Interviewer: What is the target?

Designer: A thioredoxin domain-containing protein from Pseudomonadota, possibly just one domain of it. The site is a largely hydrophobic surface of strands, helices and loops, with a few charged residues. Every structure and binding outcome here comes from computation, not measurement.

Interviewer: The target sequence is: MDLTGLRDQPVLVYFWATWCPVCRLEQGSIESVANDYRVVAVAMQSGSPADVASYVHEHRLRVPVINDPGGAISAAWGVRATPTSFIIDRHGQIRFREVGYTSEIGLRLRLWLAGQ

The binder, which receives all the mutations, starts as this nanobody: QVQLVESGGGSVQAGGSLRLSCAASGRTLRLLYMAWFRQAPGKERENVAVINIIFGQIYYAESVKGRFTISRDNAKNTVYLQMNSLKPEDTAVYYCAALGSDYTGITDPDEYDYWGQGTQVTVSS

Folding the sequences together gives this model.
Amino acid sequence: MDLTGLRDQPVLVYFWATWCPVCRLEQGSIESVANDYRVVAVAMQSGSPADVASYVHEHRLRVPVINDPGGAISAAWGVRATPTSFIIDRHGQIRFREVGYTSEIGLRLRLWLAGQ
Amino acid sequence: QVQLVESGGGSVQAGGSLRLSCAASGRTLRLLYMAWFRQAPGKERENVAVINIIFGQIYYAESVKGRFTISRDNAKNTVYLQMNSLKPEDTAVYYCAALGSDYTGITDPDEYDYWGQGTQVTVSS
Repeated sequence: MDLTGLRDQPVLVYFWATWCPVCRLEQGSIESVANDYRVVAVAMQSGSPADVASYVHEHRLRVPVINDPGGAISAAWGVRATPTSFIIDRHGQIRFREVGYTSEIGLRLRLWLAGQ
Repeated sequence: QVQLVESGGGSVQAGGSLRLSCAASGRTLRLLYMAWFRQAPGKERENVAVINIIFGQIYYAESVKGRFTISRDNAKNTVYLQMNSLKPEDTAVYYCAALGSDYTGITDPDEYDYWGQGTQVTVSS
């Protein structure tokens, strides 16, 4: 009934785009990580909310998505390329920043370290 | 499969205060936002406040800014609405809602996946 597990936890912030082929290859890994860790996927410059929702439905993307059509969020985070992954530790600090493809094992190891 | 349970509603005279609580349970790992909505008799359900439960960003409806405060207790998976300086026009059923993704906007009730049963707030003059 009550979830006692919503304490300070590491978070994967994953910057991606609908036009990013590496992001399509990584989708299965990101979804797998999202089963065990908090993941937020920021859709960079991927069009209207309807465009992003259509993509998510078509490709069955099963992670929480925030739309960043103008790039304001990505600019604030210094992101210029997709995919880019930030791993935020349980104290809210960026522990790891990875540009480009990162394997599921690589993401899980970083998230585990960030939770220590 | 998320369950939301509201509490804290009741009756109060104008100028008074109430604190609503919403406890979330079930598969909450993929939730991104929690929100309060309200529905007065004969009116459409309207957004009151929204909180991003990961980053803590907050939105308030203009009609409640400065009077209501949304907050989150990380340890209890619970969101609160502190309602001060209550007015008779705040009388409504208040609903807790939760959302996993933001495609069209965080204030549209039709976009929210999970809803509580509602709690009545009555403000008498």

Call the running best the template. In CDR3, S101 rests against target V65 and hydrogen-bonds to its backbone. Is S101Y predicted to bind worse?

Designer: Yes, worse. The mutant has no reliable pose, so its contacts are unknown. Tyrosine may be hard to accommodate in this version of the loop.

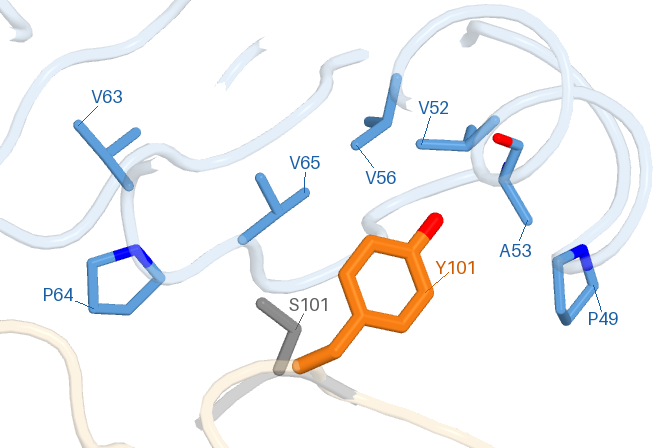
S101Y near target V56, P64 and V65, with the old side chain gray, the new one orange and target residues blue. Dashes in these pictures mark polar contacts in a single prediction; a bond that most other predictions lack is treated as absent in the text.

Interviewer: In CDR1, L29 lies against target D36, Y37 and R38, and L32 against target V40, P64 and I66. Does L29D with L32E enhance predicted affinity?

Designer: No, it is greatly diminished, and the binder's placement becomes uncertain. Putting carboxylates where two leucines were packed probably carries a heavy desolvation cost.

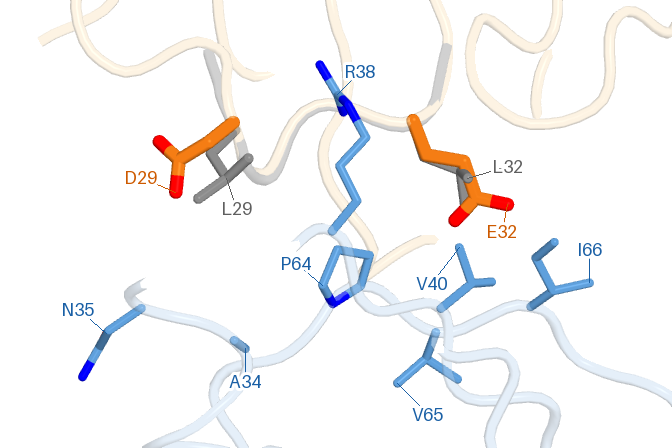
L29D and L32E, laid onto the template's pose, near target R38, V40 and I66.

Interviewer: Y33 in CDR1 grazes target I66, while D102 in CDR3 pairs backbones with target V65. How would you classify Y33I with D102Y?

Designer: Predicted binding decreases. With no trustworthy pose, I cannot say which mutation is responsible.

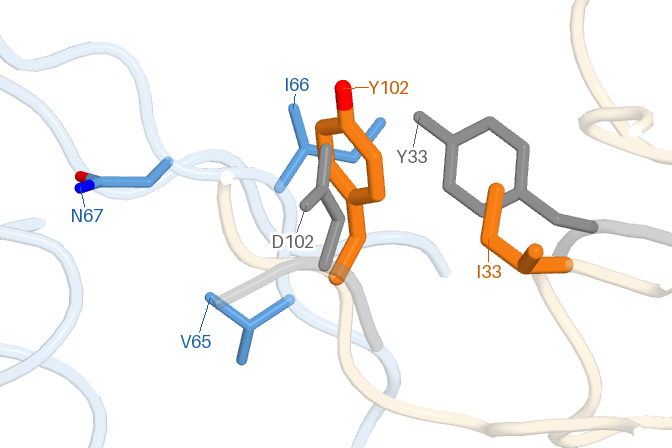
D102Y and Y33I near target V65, I66 and N67.

Interviewer: In CDR3, Y103 sits on target V52, A53, V56 and V65, and T104 brushes target P49. Does Y103F with T104D outperform the template?

Designer: Yes, it is predicted to, and it becomes the template. The contacts stay the same, so they don't explain the gain, and neither mutation can take sole credit.

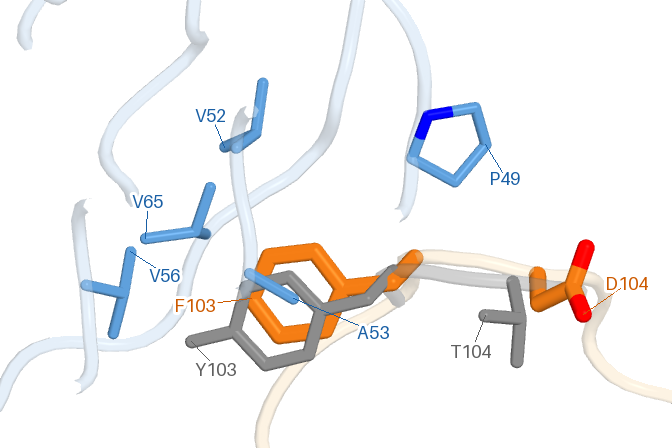
Y103F and T104D near target P49, V52, A53 and V56.

Interviewer: R30 in CDR1 hydrogen-bonds to target N35 and the target R62 backbone, and leans on target R62 and P64. I54 in CDR2 contacts target V11, R38 and V40. Is R30K with I54L expected to bind worse?

Designer: Yes, worse. K30 keeps the hydrogen bonds but shifts its packing from target R62 to A34, and L54 loses target V11. Despite contacts gained elsewhere, leucine's different branching may fit less well.

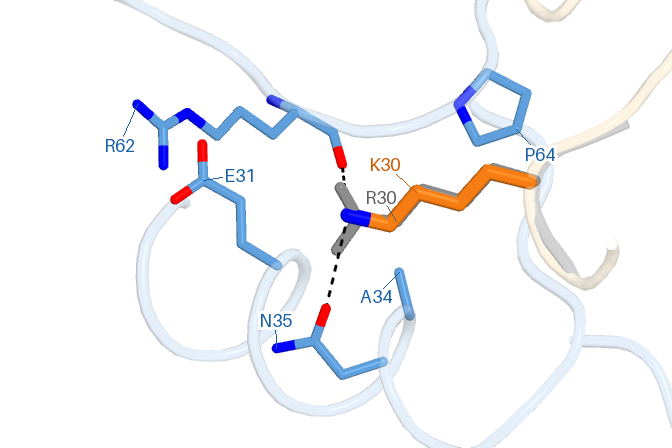
R30K near target A34, N35, R62 and P64.

Interviewer: L29 now rests on target D36 and has a backbone hydrogen bond to target R38, while S101 still holds target V65. Does L29S with S101E enhance computed affinity?

Designer: No, it falls sharply, and no dependable pose emerges. Lost leucine packing and a new charge beside a valine could both contribute.

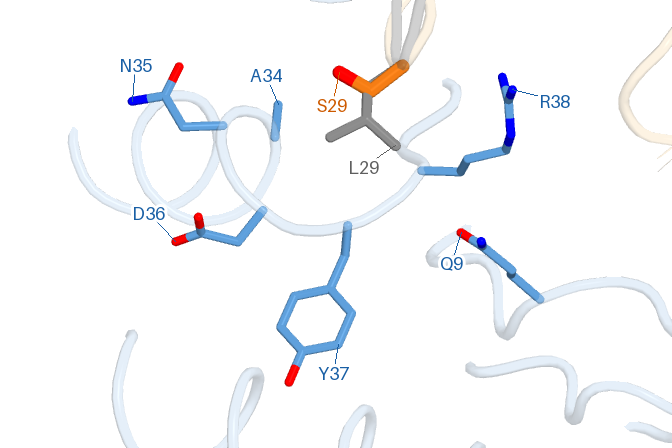
L29S, laid onto the template's pose, near target D36, Y37 and R38.

Interviewer: How would you classify L29S alone, replacing that same leucine?

Designer: Modelled binding decreases. S29 only grazes target R38, so serine seems too small or polar to replace leucine. The milder loss suggests that S101E added to the damage in the pair.

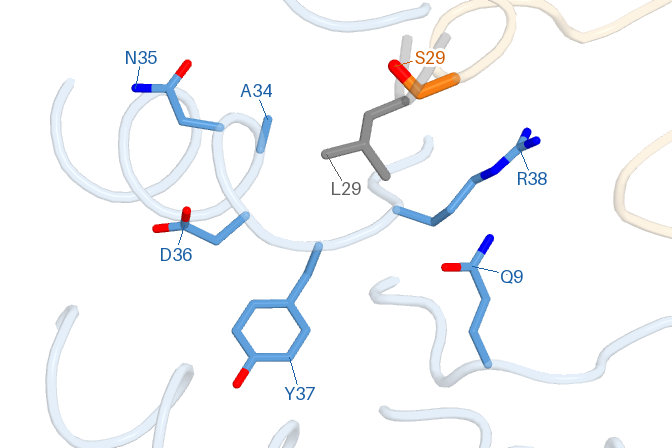
L29S near target D36, Y37 and R38.

Interviewer: D102 makes its backbone hydrogen bond with target V65. Does D102M outperform the template?

Designer: Yes, in the prediction, and it is carried forward. M102 pairs backbones with target N67 as well as V65. Elsewhere, binder F55 gains target L3 and L6, and binder F103 gains target P49. A flexible, uncharged side chain may let the loop settle along this hydrophobic strand.

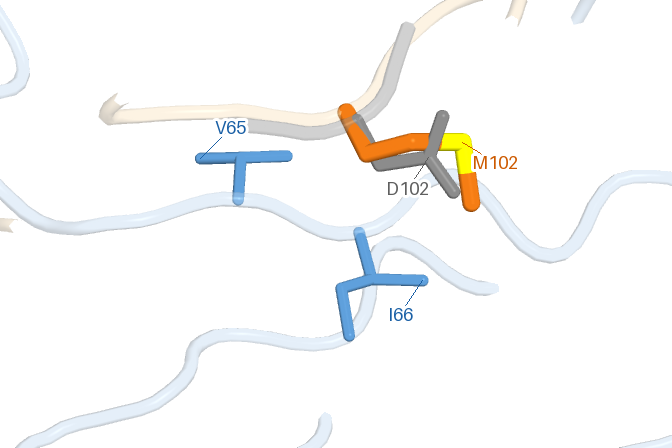
D102M near target V65 and I66.

Interviewer: I53 in CDR2 hardly reaches target R38, while F103 covers target P49, V52, A53, V56 and V65. Is I53L with F103Y predicted to bind worse?

Designer: No, about equally, so the template stays. Both positions keep their contacts, while binder L32 gains target P64 and binder T28 loses its bond to target R38. Position 103 appears to accept either aromatic ring.

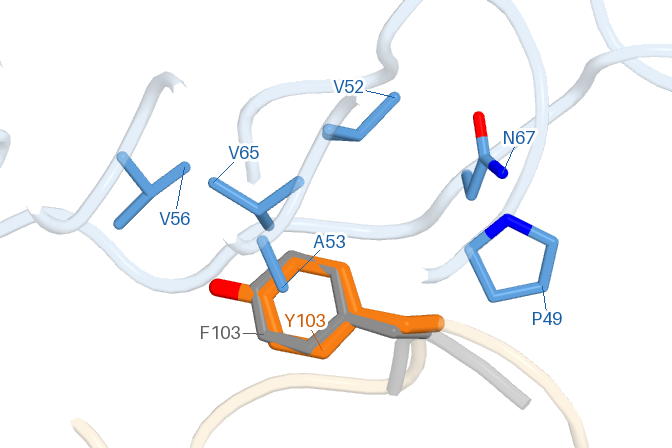
F103Y near target P49, V52, A53, V56 and V65.

Interviewer: L29 contacts target D36 and R38, and G100 in CDR3 skims target P64 and V65. Does L29V with G100Y enhance expected affinity?

Designer: No, it is diminished. Y100 adds packing against target V63 and P64 and a hydrogen bond to the target R62 backbone. However, V29 makes only a backbone hydrogen bond to target R38, binder T28 loses its own, and binder R30 stops leaning on target R62. Those losses may outweigh the additions.

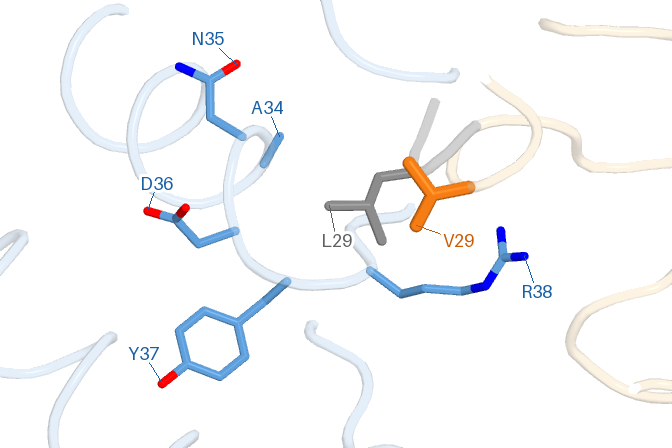
L29V near target D36, Y37 and R38.

Interviewer: R30 still engages target N35, R62 and P64, and I54 touches target L6, V11, R38 and V40. How would you classify R30S with I54V?

Designer: Predicted binding increases, making this the template. S30 merely brushes target P64, and V54 keeps all but target L6, so the contacts don't explain it. Perhaps removing a positive charge near target R62 helps, while valine preserves isoleucine's branching.

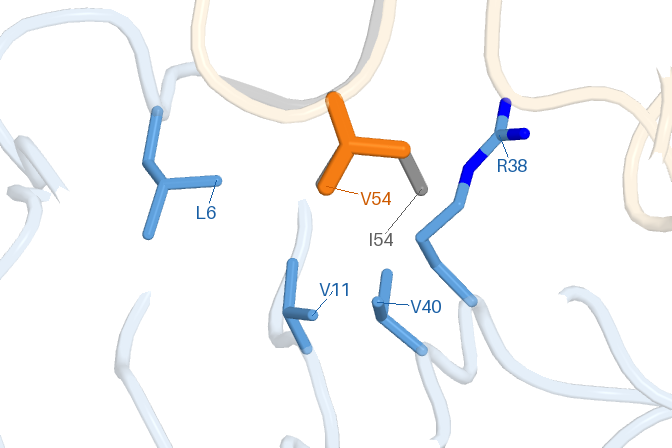
I54V near target L6, V11, R38 and V40.

Interviewer: F55 in CDR2 nestles among target M1, L3, L6, V13 and V40 and pairs backbones with target G5. M102 pairs with target V65 and N67. Does F55S with M102V outperform the template?

Designer: No, it is predicted to underperform. V102 keeps the backbone bonds, but S55 only skims target D2, G5 and L6, and binder Q57 loses its hydrogen bond to the target D2 backbone. The missing ring is the likelier cause.

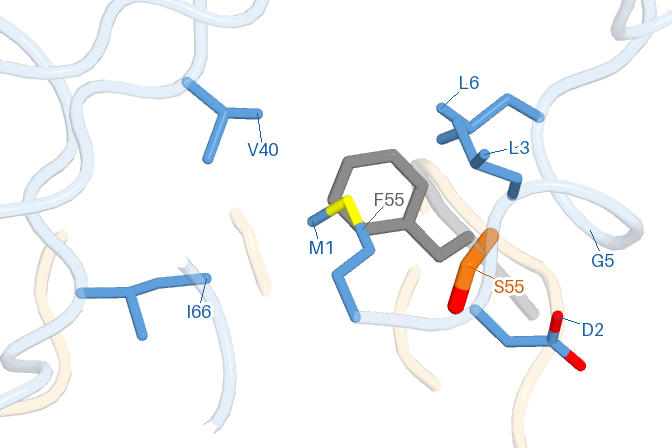
F55S near target M1, L3, L6 and V40.

Interviewer: D104 rests on target P49. Is F55S, removing that same ring, expected to bind worse when paired with D104S?

Designer: Yes, worse. S104 scarcely reaches target P49, S55 grazes the target's N-terminus, and binder Q57 again loses its bond. Both mutants suggest the ring anchors this region, though neither isolates it.

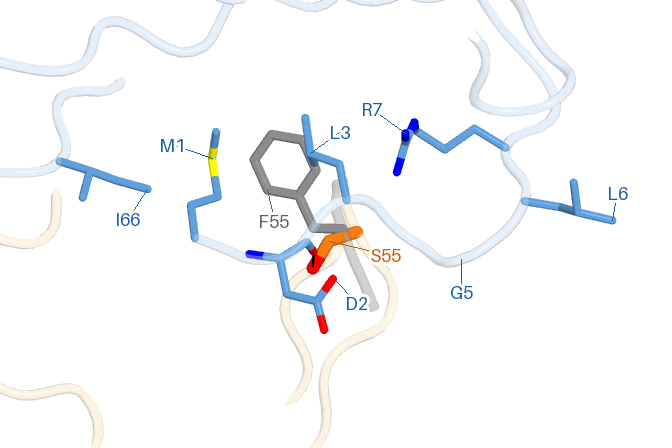
F55S near target D2, L3, G5 and L6.

Interviewer: G100 lightly touches target P64 and V65, and S101 packs and hydrogen-bonds at target V65. Does G100M with S101Y enhance modelled affinity?

Designer: Yes, it is enhanced, and this becomes the template. M100 lies along target R62, V63 and P64 and pairs backbones with target V65. Y101 contacts target V56 and V65 and hydrogen-bonds to the target L61 backbone. Binder F103 gives up target V65, while framework R72 gains a bond to the target G5 backbone and no longer sits near the like charge of target R38.

S101Y alone lost on the starting design, so the tyrosine may depend on M100 or on the other mutations adopted since.

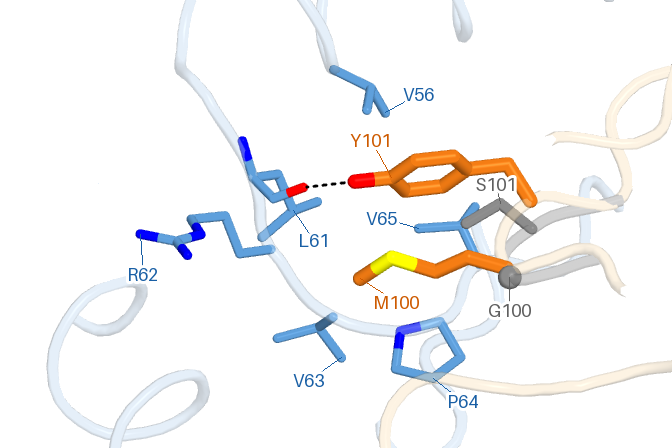
S101Y and G100M near target V56, L61, P64 and V65.

Interviewer: L29 lies against target D36, Y37 and R38. M102 touches target I66 alongside its backbone pairing. How would you classify L29D with M102N?

Designer: Predicted binding decreases greatly. D29 only brushes target A34, N35 and R38, and binder T28 loses its bond to target R38. N102 keeps the pairing but loses target I66. Both give up hydrophobic packing, and target D36 may also repel the aspartate.

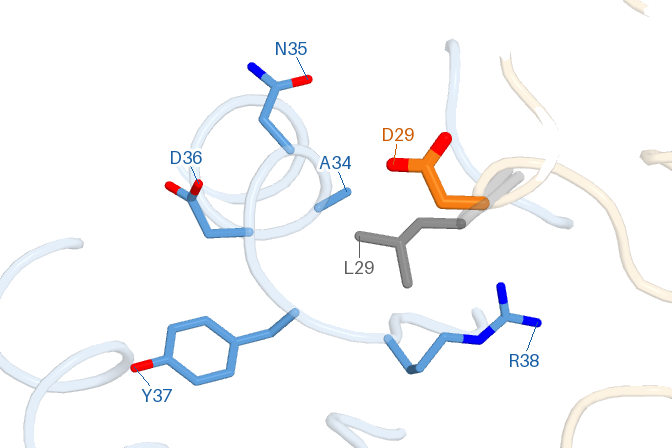
L29D near target N35, D36 and R38.

Interviewer: Which design is best overall?

Designer: The one carrying R30S, I54V, G100M, S101Y, D102M, Y103F and T104D. It is predicted to bind far better than the start, with a confidently modelled interface.

Its sequence is: QVQLVESGGGSVQAGGSLRLSCAASGRTLSLLYMAWFRQAPGKERENVAVINIVFGQIYYAESVKGRFTISRDNAKNTVYLQMNSLKPEDTAVYYCAALMYMFDGITDPDEYDYWGQGTQVTVSS

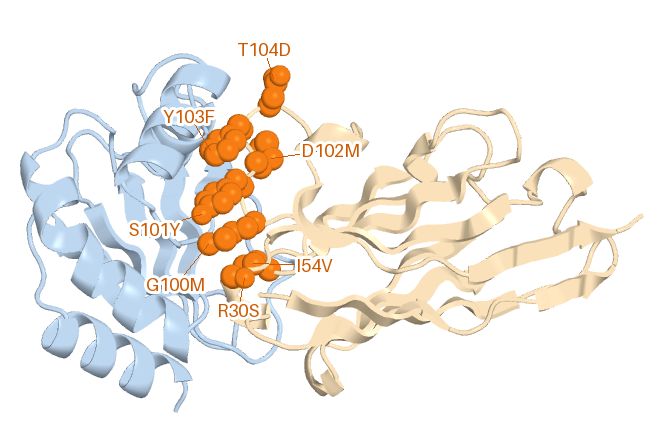
The final complex, with the target pale blue, the binder pale orange and side chains that differ from the start as orange spheres.

Interviewer: What does this target want from a binder?

Designer: The predictions favor hydrophobic packing around backbone hydrogen bonds. In CDR3, that means methionines at 100 and 102 running along the target strand at V65 to N67, tyrosine at 101 in that setting, and an aromatic ring at 103 against the target helix from P49 to V56.

In CDR2, they favor phenylalanine at 55 among the target's N-terminal residues, and a beta-branched side chain at 54. In CDR1, they favor leucine at 29 beside target D36 to R38, and probably at 32 against target V40 and I66, while position 30 can be small.

They argue against shortening L29, replacing F55 with serine, or placing acidic residues at 29, 32 or 101. Most of these preferences come from paired mutations, so the clearest individual evidence is for leucine at 29 and methionine at 102.